Holo-[acyl-carrier-protein] synthase poses a problem of mixed chemistry. The site considered here is largely helical, with hydrophobic side chains lying among arginines, lysines and carboxylates, next to a glycine-rich stretch. A binder has to cover the nonpolar surface while also accommodating the charged groups around it, which pay a price for giving up their water.

The target sequence is: MICGVGIDIIELNRMEALIERNERFIERILTENEQRKFQRLSANRKVEYIAGRFAAKEAFAKAVGTGIGKVSFKDIEIINNDYGAPNMKVKGYNDNVIHLSISHSKTYAVANVVLETRE

The starting binder is a nanobody (VHH): EVQLVESGGGVVQPGRSLRLSCAASGFTIRDEILHWVRQAPGKGLEWIGNILYLGYTHYNPSLKSLVTISRDDSTNTLYLQMNSLRAEDTAIYYCAREDTLTGGVRFDYWGKGTLVTVSS

Here is the predicted structure of the unmutated complex.
Amino acid sequence: MICGVGIDIIELNRMEALIERNERFIERILTENEQRKFQRLSANRKVEYIAGRFAAKEAFAKAVGTGIGKVSFKDIEIINNDYGAPNMKVKGYNDNVIHLSISHSKTYAVANVVLETRE
Amino acid sequence: EVQLVESGGGVVQPGRSLRLSCAASGFTIRDEILHWVRQAPGKGLEWIGNILYLGYTHYNPSLKSLVTISRDDSTNTLYLQMNSLRAEDTAIYYCAREDTLTGGVRFDYWGKGTLVTVSS
Repeated sequence: MICGVGIDIIELNRMEALIERNERFIERILTENEQRKFQRLSANRKVEYIAGRFAAKEAFAKAVGTGIGKVSFKDIEIINNDYGAPNMKVKGYNDNVIHLSISHSKTYAVANVVLETRE
Repeated sequence: EVQLVESGGGVVQPGRSLRLSCAASGFTIRDEILHWVRQAPGKGLEWIGNILYLGYTHYNPSLKSLVTISRDDSTNTLYLQMNSLRAEDTAIYYCAREDTLTGGVRFDYWGKGTLVTVSS
């Protein structure tokens, strides 16, 4: 049963400016596994990656409806499967099915989260 | 030295609006996650909401229709707008900075709070 839906959109230029002025932003938003992937990306791919991950984590917070206040960004991890599709795992939501889609253009990253209960 | 100083509290009549301020020094507020929290007499802490790096806000669902959080980067000040105040909104209101380096939400700096009393 669907219990929440969230969508978020991020301007890539705003994200680029943020990571330039806030040197610890990546460490504050990404898990260690996500940071390892991030570090291996080209400059343009880095901005898309962090924007997509941030949008996804924001979309999750909207789907829950309580905001991010109880769940840290570092409690949310997005791992691509063998086919490259992103999968979201969240501490404390093991009993939920979390559907995630991330898309981007030259200007924006967009993420959609659908949260379901198993029962 | 990191400091957060709340102001704008006082006695207000029910149904009125009030804007609280939180002046920040020692850091740039747009680069941190800031929260508003309150404590009513005899009760525990109640989370009101936050504002994130890009200006996104999140609210306690029970308060969402009554409050708005904003910030002014030019004055390094966080605001809490409260509307249609009720007696149960009587509390000490705090702003707090999130320590985002670990899992779970934690606060590394708090203000001393500002008292809001909603009374006829």

Every structure and binding outcome described here is computed, and none is measured. Residues are numbered sequentially along each chain, not by an antibody scheme. At each step a script makes a mutation in the best design so far, the incumbent, and the variant is compared with that design.

## Step 1: Tyr53→Leu

Predicted binding with Tyr53→Leu worsens sharply. In the incumbent, this CDR2 tyrosine rests against the target's Phe25 and Ile29, a hydrophobic patch on a helix. Leucine is hydrophobic too, but it is shorter and has no flat ring, so it may be unable to cover the same surface. The variant cannot be placed on the target with confidence, which leaves no new contacts to check that idea against. Tyr53 stays.

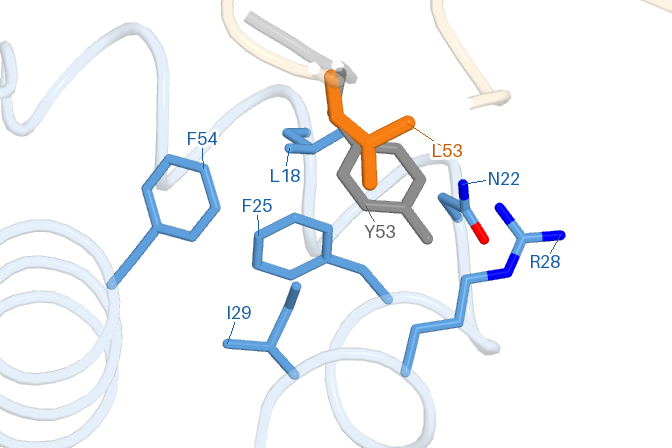
Binder Tyr53→Leu near target Phe25, Ile29 and Phe54, with the old side chain in gray, the new one in orange and target residues in blue. Here and below, any dashes link polar atoms that lie close in one sampled model; the description keeps to bonds found in a majority of the models.

## Step 2: Asn50→Gly

With Asn50→Gly, binding to the target drops steeply, per the model. Asn50, in CDR2, only grazes the target's Ile68, yet the glycine variant has no reliable docked position. So slight a contact does not explain so large a loss. One possibility is that removing the side chain and freeing the backbone unsettles CDR2, which carries several interface residues. The incumbent keeps Asn50.

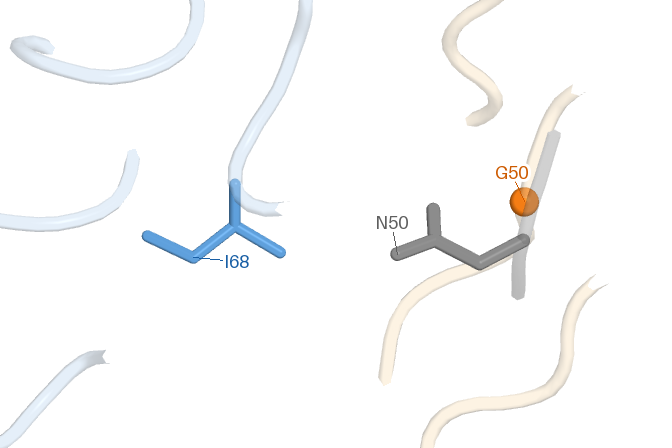
Binder Asn50→Gly beside target Ile68.

## Step 3: Tyr56→Ile

According to the prediction, Tyr56→Ile makes the binder worse at holding the target. This CDR2 tyrosine lies against the target's Asp8, Ile10, Phe54 and Glu58, and it hydrogen-bonds to Asp8 and the backbone of Ile9. Isoleucine yields no trustworthy pose. A short, branched hydrocarbon probably lacks both the reach and the polar tip that suit this partly acidic surface, and the mutation is dropped.

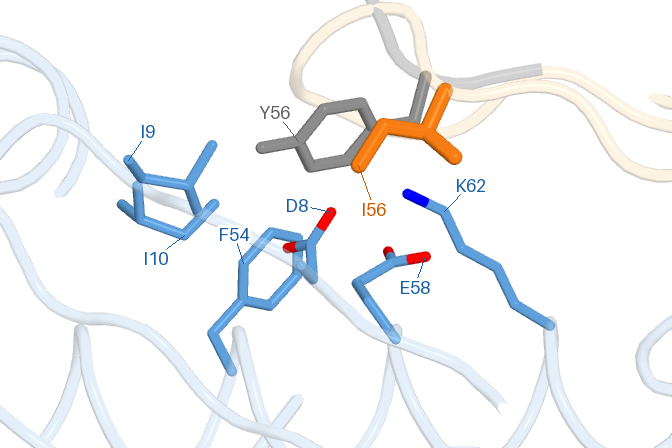
Binder Tyr56→Ile among target Asp8, Ile9, Ile10, Phe54 and Glu58.

## Step 4: Tyr53→Ser

The predicted consequence of Tyr53→Ser is greatly weakened binding. Serine retains a hydroxyl but gives up the ring that meets the target's Phe25 and Ile29, and the model cannot settle on a complex. Taken with the leucine result, this suggests that neither a hydroxyl nor hydrophobicity is enough without the size and shape of the ring. The incumbent is unchanged.

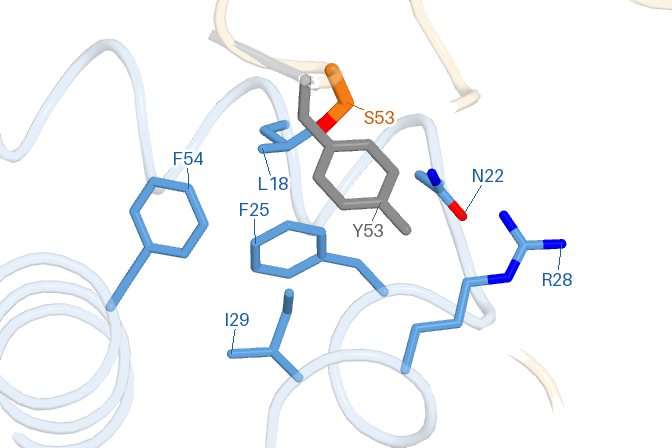
Binder Tyr53→Ser laid onto the earlier design's pose, near target Phe25, Ile29 and Phe54.

## Step 5: Asp31→Trp

Next is Asp31→Trp, and computed affinity for the target worsens. Asp31, in CDR1, forms a salt bridge with the target's Arg21, sits against Asn22, and has backbone hydrogen bonds with Asn22 and Arg28. Tryptophan removes the charge and brings a bulky ring into this polar corner. Either change could be responsible, and the variant's placement is too uncertain to separate them. Asp31 is retained.

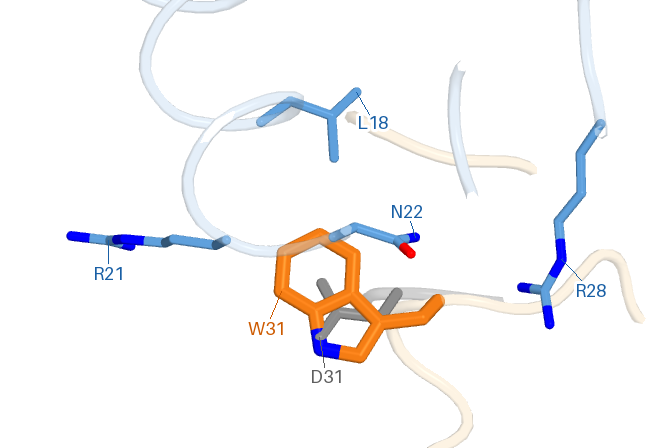
Binder Asp31→Trp with target Leu18, Arg21, Asn22 and Arg28.

## Step 6: Ile33→Leu

Modelled binding with Ile33→Leu worsens. Ile33 of CDR1 leans on the target's Phe73, as does the binder's Leu52, whereas the variant has no dependable pose. Since the two side chains are isomers, the likely issue is shape: moving the branch away from the backbone may spoil the fit against the ring. Ile33 remains.

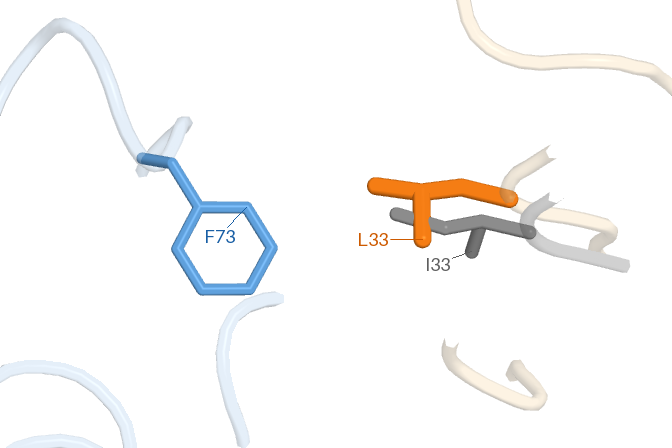
Binder Ile33→Leu next to target Phe73.

## Step 7: Asp31→Met

On trying Asp31→Met, binding falls a long way, per the model. Methionine is slimmer and more flexible than tryptophan, but it likewise cannot replace the salt bridge to the target's Arg21, and no convincing complex emerges. Ring bulk alone therefore seems an unlikely explanation at this position, and losing the aspartate itself is the common factor. The variant is discarded.

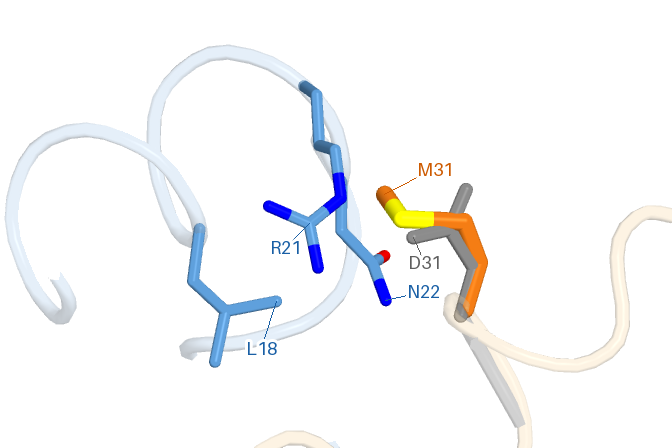
Binder Asp31→Met superimposed on the earlier design's pose, with target Leu18, Arg21 and Asn22.

## Step 8: Tyr53→Ile

The prediction has Tyr53→Ile making the binder far worse at holding the target. Where tyrosine covers the target's Phe25 and Ile29, isoleucine leaves the binding mode unresolved. Leucine, serine and isoleucine all fall well short, which points to a need for a large aromatic side chain, although no other aromatic is compared. Tyr53 is kept.

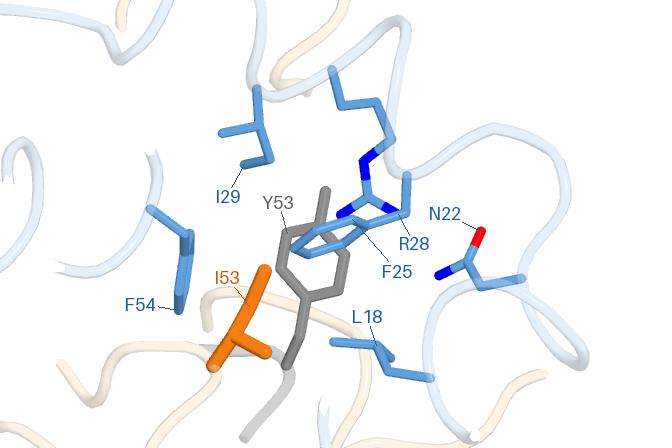
Binder Tyr53→Ile facing target Leu18, Phe25, Ile29 and Phe54.

## Step 9: Asp31→Glu

Asp31→Glu results in much weaker predicted binding. Glutamate preserves the charge that pairs with the target's Arg21 and adds just a methylene, but the model no longer docks the binder with confidence. Charge alone is evidently insufficient. I would infer that aspartate's short reach lets it meet Arg21 while the loop stays seated against the target's Asn22. The starting design is still the incumbent.

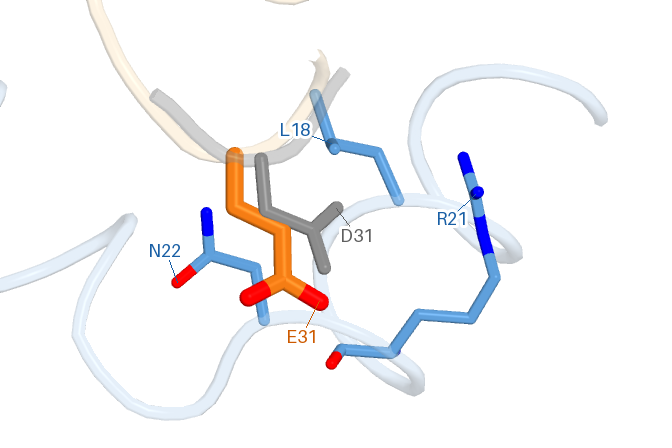
Binder Asp31→Glu near target Leu18, Arg21 and Asn22.

## Step 10: Arg30→Glu

For Arg30→Glu, predicted affinity for the target improves. Arg30 in CDR1 lies against the target's Arg21, putting positive charges close together. Glutamate forms a salt bridge with that same arginine, so a likely repulsion becomes an attraction.

Elsewhere, binder Leu54 loses contact with target Phe54, and binder Leu101 with target Arg24, but the better charge pairing appears to outweigh this. Glu30 is carried forward in the new incumbent.

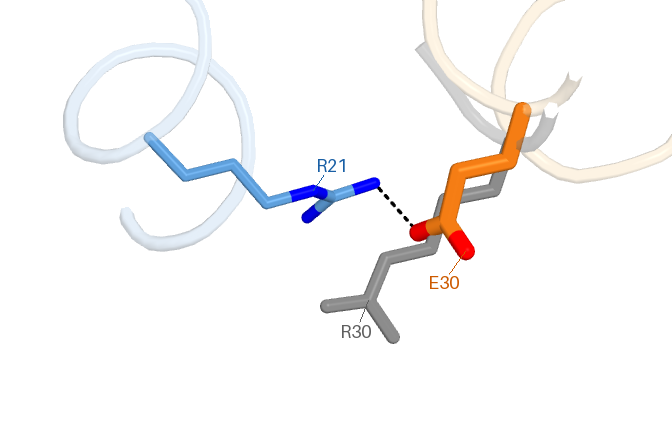
Binder Arg30→Glu beside target Arg21.

## Step 11: Tyr59→Leu

Computed binding with Tyr59→Leu holds about level. Tyr59 of CDR2 only brushes the target's Gly65 and Thr66, and leucine keeps a faint contact with Thr66. This tyrosine seems to lie at the margin of the interface, where its ring contributes little. With no clear gain, the incumbent keeps Tyr59.

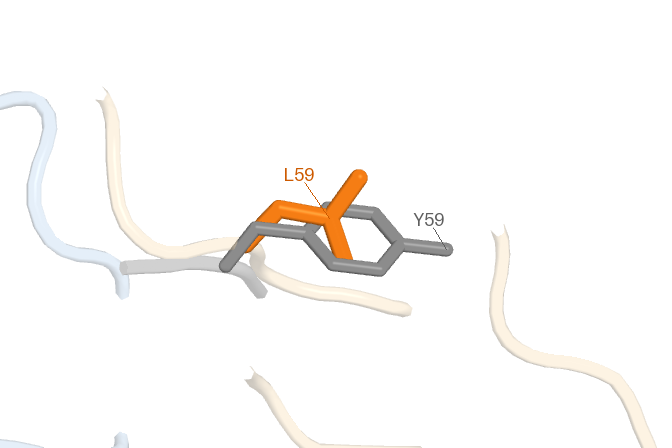
Binder Tyr59→Leu, with no target residue close enough to be drawn.

## Step 12: Gly103→Pro

With Gly103→Pro, binding to the target rises, per the model. Before and after, this CDR3 position just skims the target's Ser72, Lys74 and Asp75, so its own contacts do not explain the gain. The differences appear elsewhere: binder Tyr53 now reaches target Phe73, and binder Leu101 regains target Arg24.

Proline restricts the backbone where glycine leaves it free, and it may hold CDR3 in a shape that seats the whole binder better. Pro103 joins Glu30 in the incumbent.

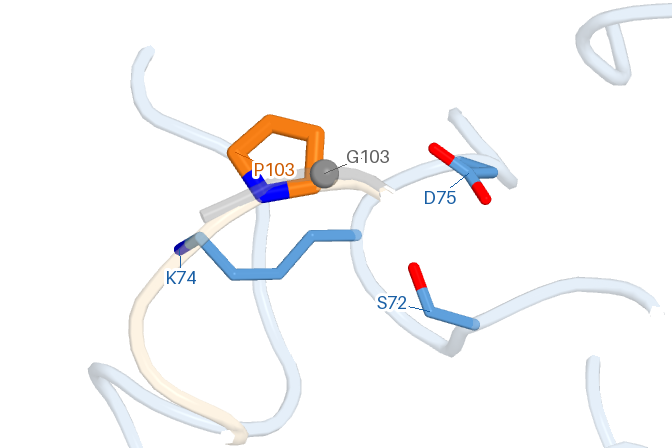
Binder Gly103→Pro alongside target Ser72, Lys74 and Asp75.

## Step 13: Leu101→Glu

According to the prediction, Leu101→Glu loosens the binder's hold on the target. In CDR3, Leu101 lies across the target's Arg24, Glu27 and Arg28. Glutamate trades this packing for a salt bridge to Arg24. In addition, binder Asp31 loses its backbone hydrogen bond with target Asn22, and binder Tyr53 comes off target Phe73.

Charged side chains have hydrocarbon stems, and covering those with leucine is plausibly worth more here than an ion pair, especially with the target's Glu27 nearby. Leu101 stays.

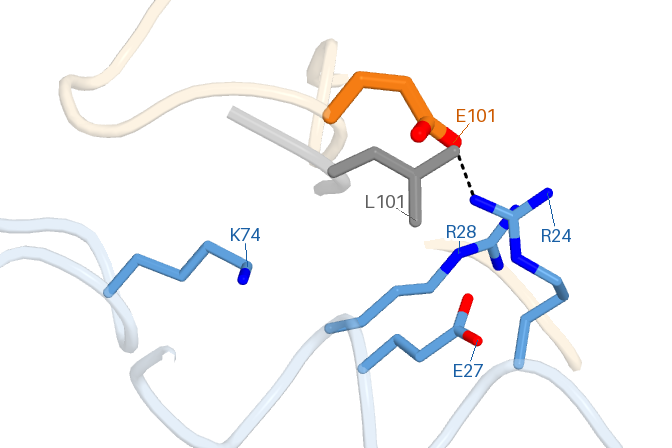
Binder Leu101→Glu among target Arg24, Glu27, Arg28 and Lys74.

## Step 14: Glu32→Gln

The modelled consequence of Glu32→Gln is roughly preserved binding. Glu32 in CDR1 makes a salt bridge with the target's Arg28, while the neutral glutamine hardly touches it. That ion pair apparently adds little net benefit, perhaps because its attraction is offset by the cost of taking water away from the charges. The incumbent continues with Glu32.

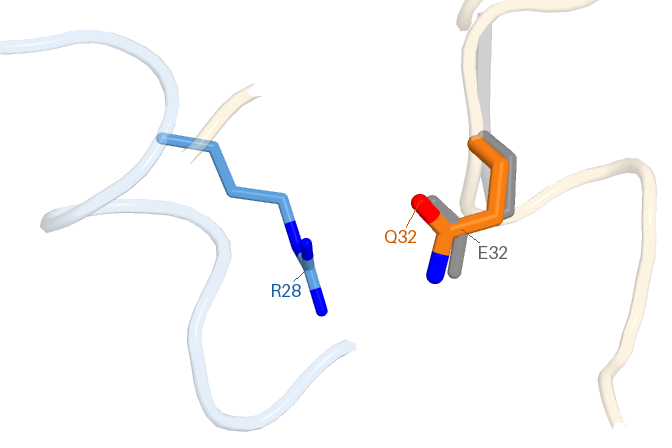
Binder Glu32→Gln next to target Arg28.

## Step 15: Glu98→Arg

Next comes Glu98→Arg, and expected affinity for the target is far lower. Glu98 of CDR3 makes only a glancing contact with the target's Ser72. Arginine gains a hydrogen bond to the backbone of target Ile68, but target Ser72 loses its backbone hydrogen bond with binder Gly104 and its packing with binder Val105.

The longer, oppositely charged side chain may shift CDR3 away from Ser72, which would explain how a residue with little direct contact can matter so much. The mutation is not kept.

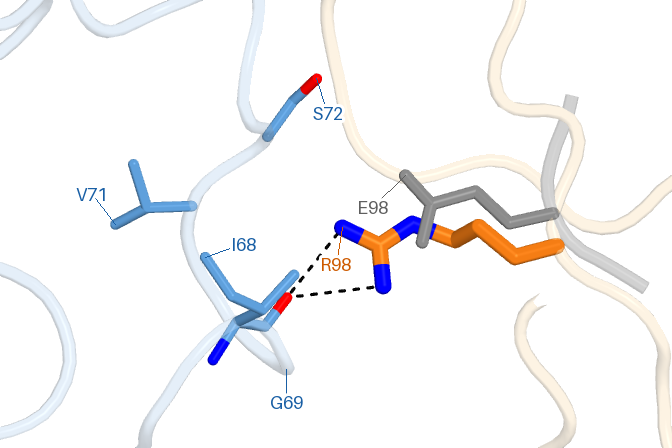
Binder Glu98→Arg with target Ile68, Gly69, Val71 and Ser72.

## Step 16: Pro103→Asp

Predicted binding with Pro103→Asp worsens greatly. Proline sits lightly by the target's Ser72, Lys74 and Asp75, whereas aspartate puts a negative charge close to Asp75. The contacts that arrived with proline, binder Tyr53 on target Phe73 and binder Leu101 on target Arg24, disappear, as does the backbone hydrogen bond between binder Asp31 and target Asn22. Repulsion and a less constrained loop probably both contribute. Pro103 remains.

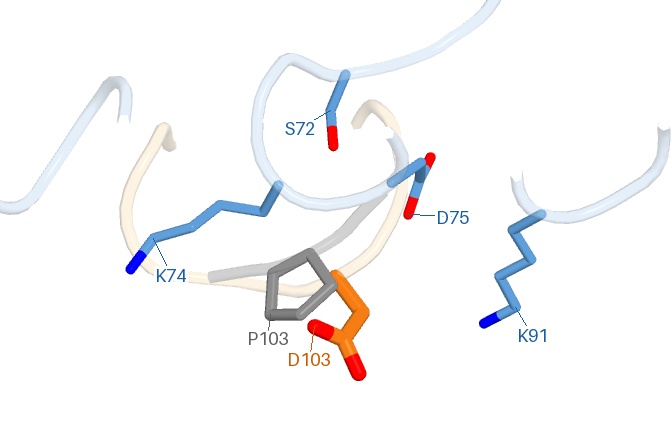
Binder Pro103→Asp near target Ser72, Lys74, Asp75 and Lys91.

## Step 17: Tyr56→Phe

On trying Tyr56→Phe, binding to the target drops, per the model. Phenylalanine still lies against the target's Asp8, Phe54 and Glu58 and even adds Ile10, but without the hydroxyl it cannot hydrogen-bond to Asp8. Binder Val105 also loses contact with target Gly69. Since the ring's packing survives, the hydroxyl looks like a real contributor, in agreement with the isoleucine result. Tyr56 is retained.

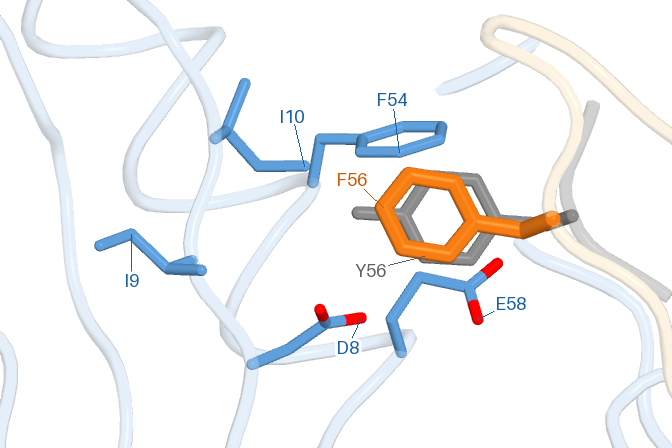
Binder Tyr56→Phe among target Asp8, Ile10, Phe54 and Glu58.

## Step 18: Leu52→Met

The prediction is that Leu52→Met leaves the binder worse at holding the target. Leu52 in CDR2 rests on the target's Phe73, and methionine keeps that contact while extending to Phe54 and Glu58. The contacts therefore do not account for the loss. Ordering a more flexible side chain might cost more than the added packing returns. Leu52 stays.

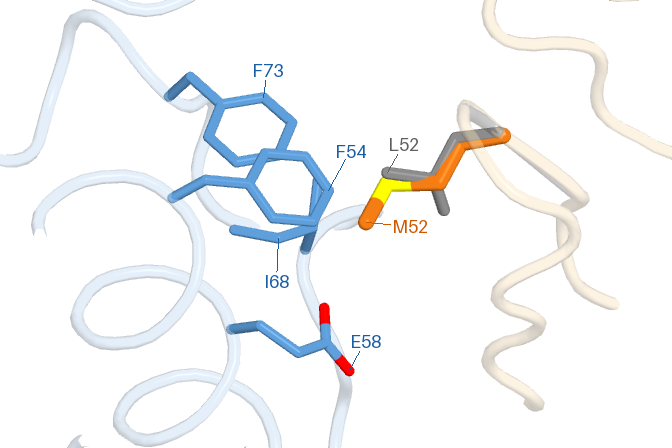
Binder Leu52→Met with target Phe54, Glu58, Ile68 and Phe73.

## What this target wants

The best design overall carries Arg30→Glu and Gly103→Pro. It has a confidently modelled interface and is predicted to bind far better than the starting nanobody.

Its sequence is: EVQLVESGGGVVQPGRSLRLSCAASGFTIEDEILHWVRQAPGKGLEWIGNILYLGYTHYNPSLKSLVTISRDDSTNTLYLQMNSLRAEDTAIYYCAREDTLTPGVRFDYWGKGTLVTVSS

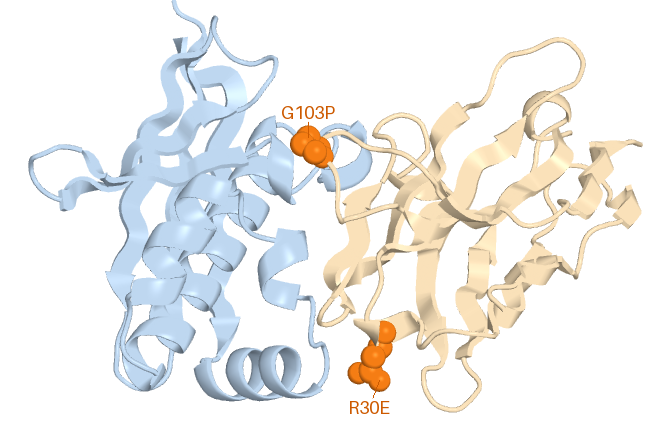
The whole final complex, with the target in pale blue, the binder in pale orange, and binder Glu30 and Pro103 as orange spheres.

At the hydrophobic part of the site, the predictions favor tyrosine at binder position 53, where its ring meets the target's Phe25, Ile29, Phe54 and Phe73. They also favor tyrosine at 56, with its hydroxyl available to the target's Asp8. Against target Phe73, the binder's Ile33 and Leu52 are each preferred to the similar hydrophobic residue tried.

Facing the target's Arg21, the predictions favor acids in CDR1: glutamate at 30 and specifically aspartate at 31. In CDR3 they favor proline at 103 and leucine at 101, the latter lying across the target's Arg24, Glu27 and Arg28. The binder's Asn50 and Glu98 are worth keeping despite their slight contacts, while positions 32 and 59 tolerate glutamine and leucine respectively.

The predictions argue against like charges beside the target's Arg21 or Asp75, smaller side chains in place of the binder's Tyr53 or Tyr56, and giving up established packing for a new salt bridge or hydrogen bond.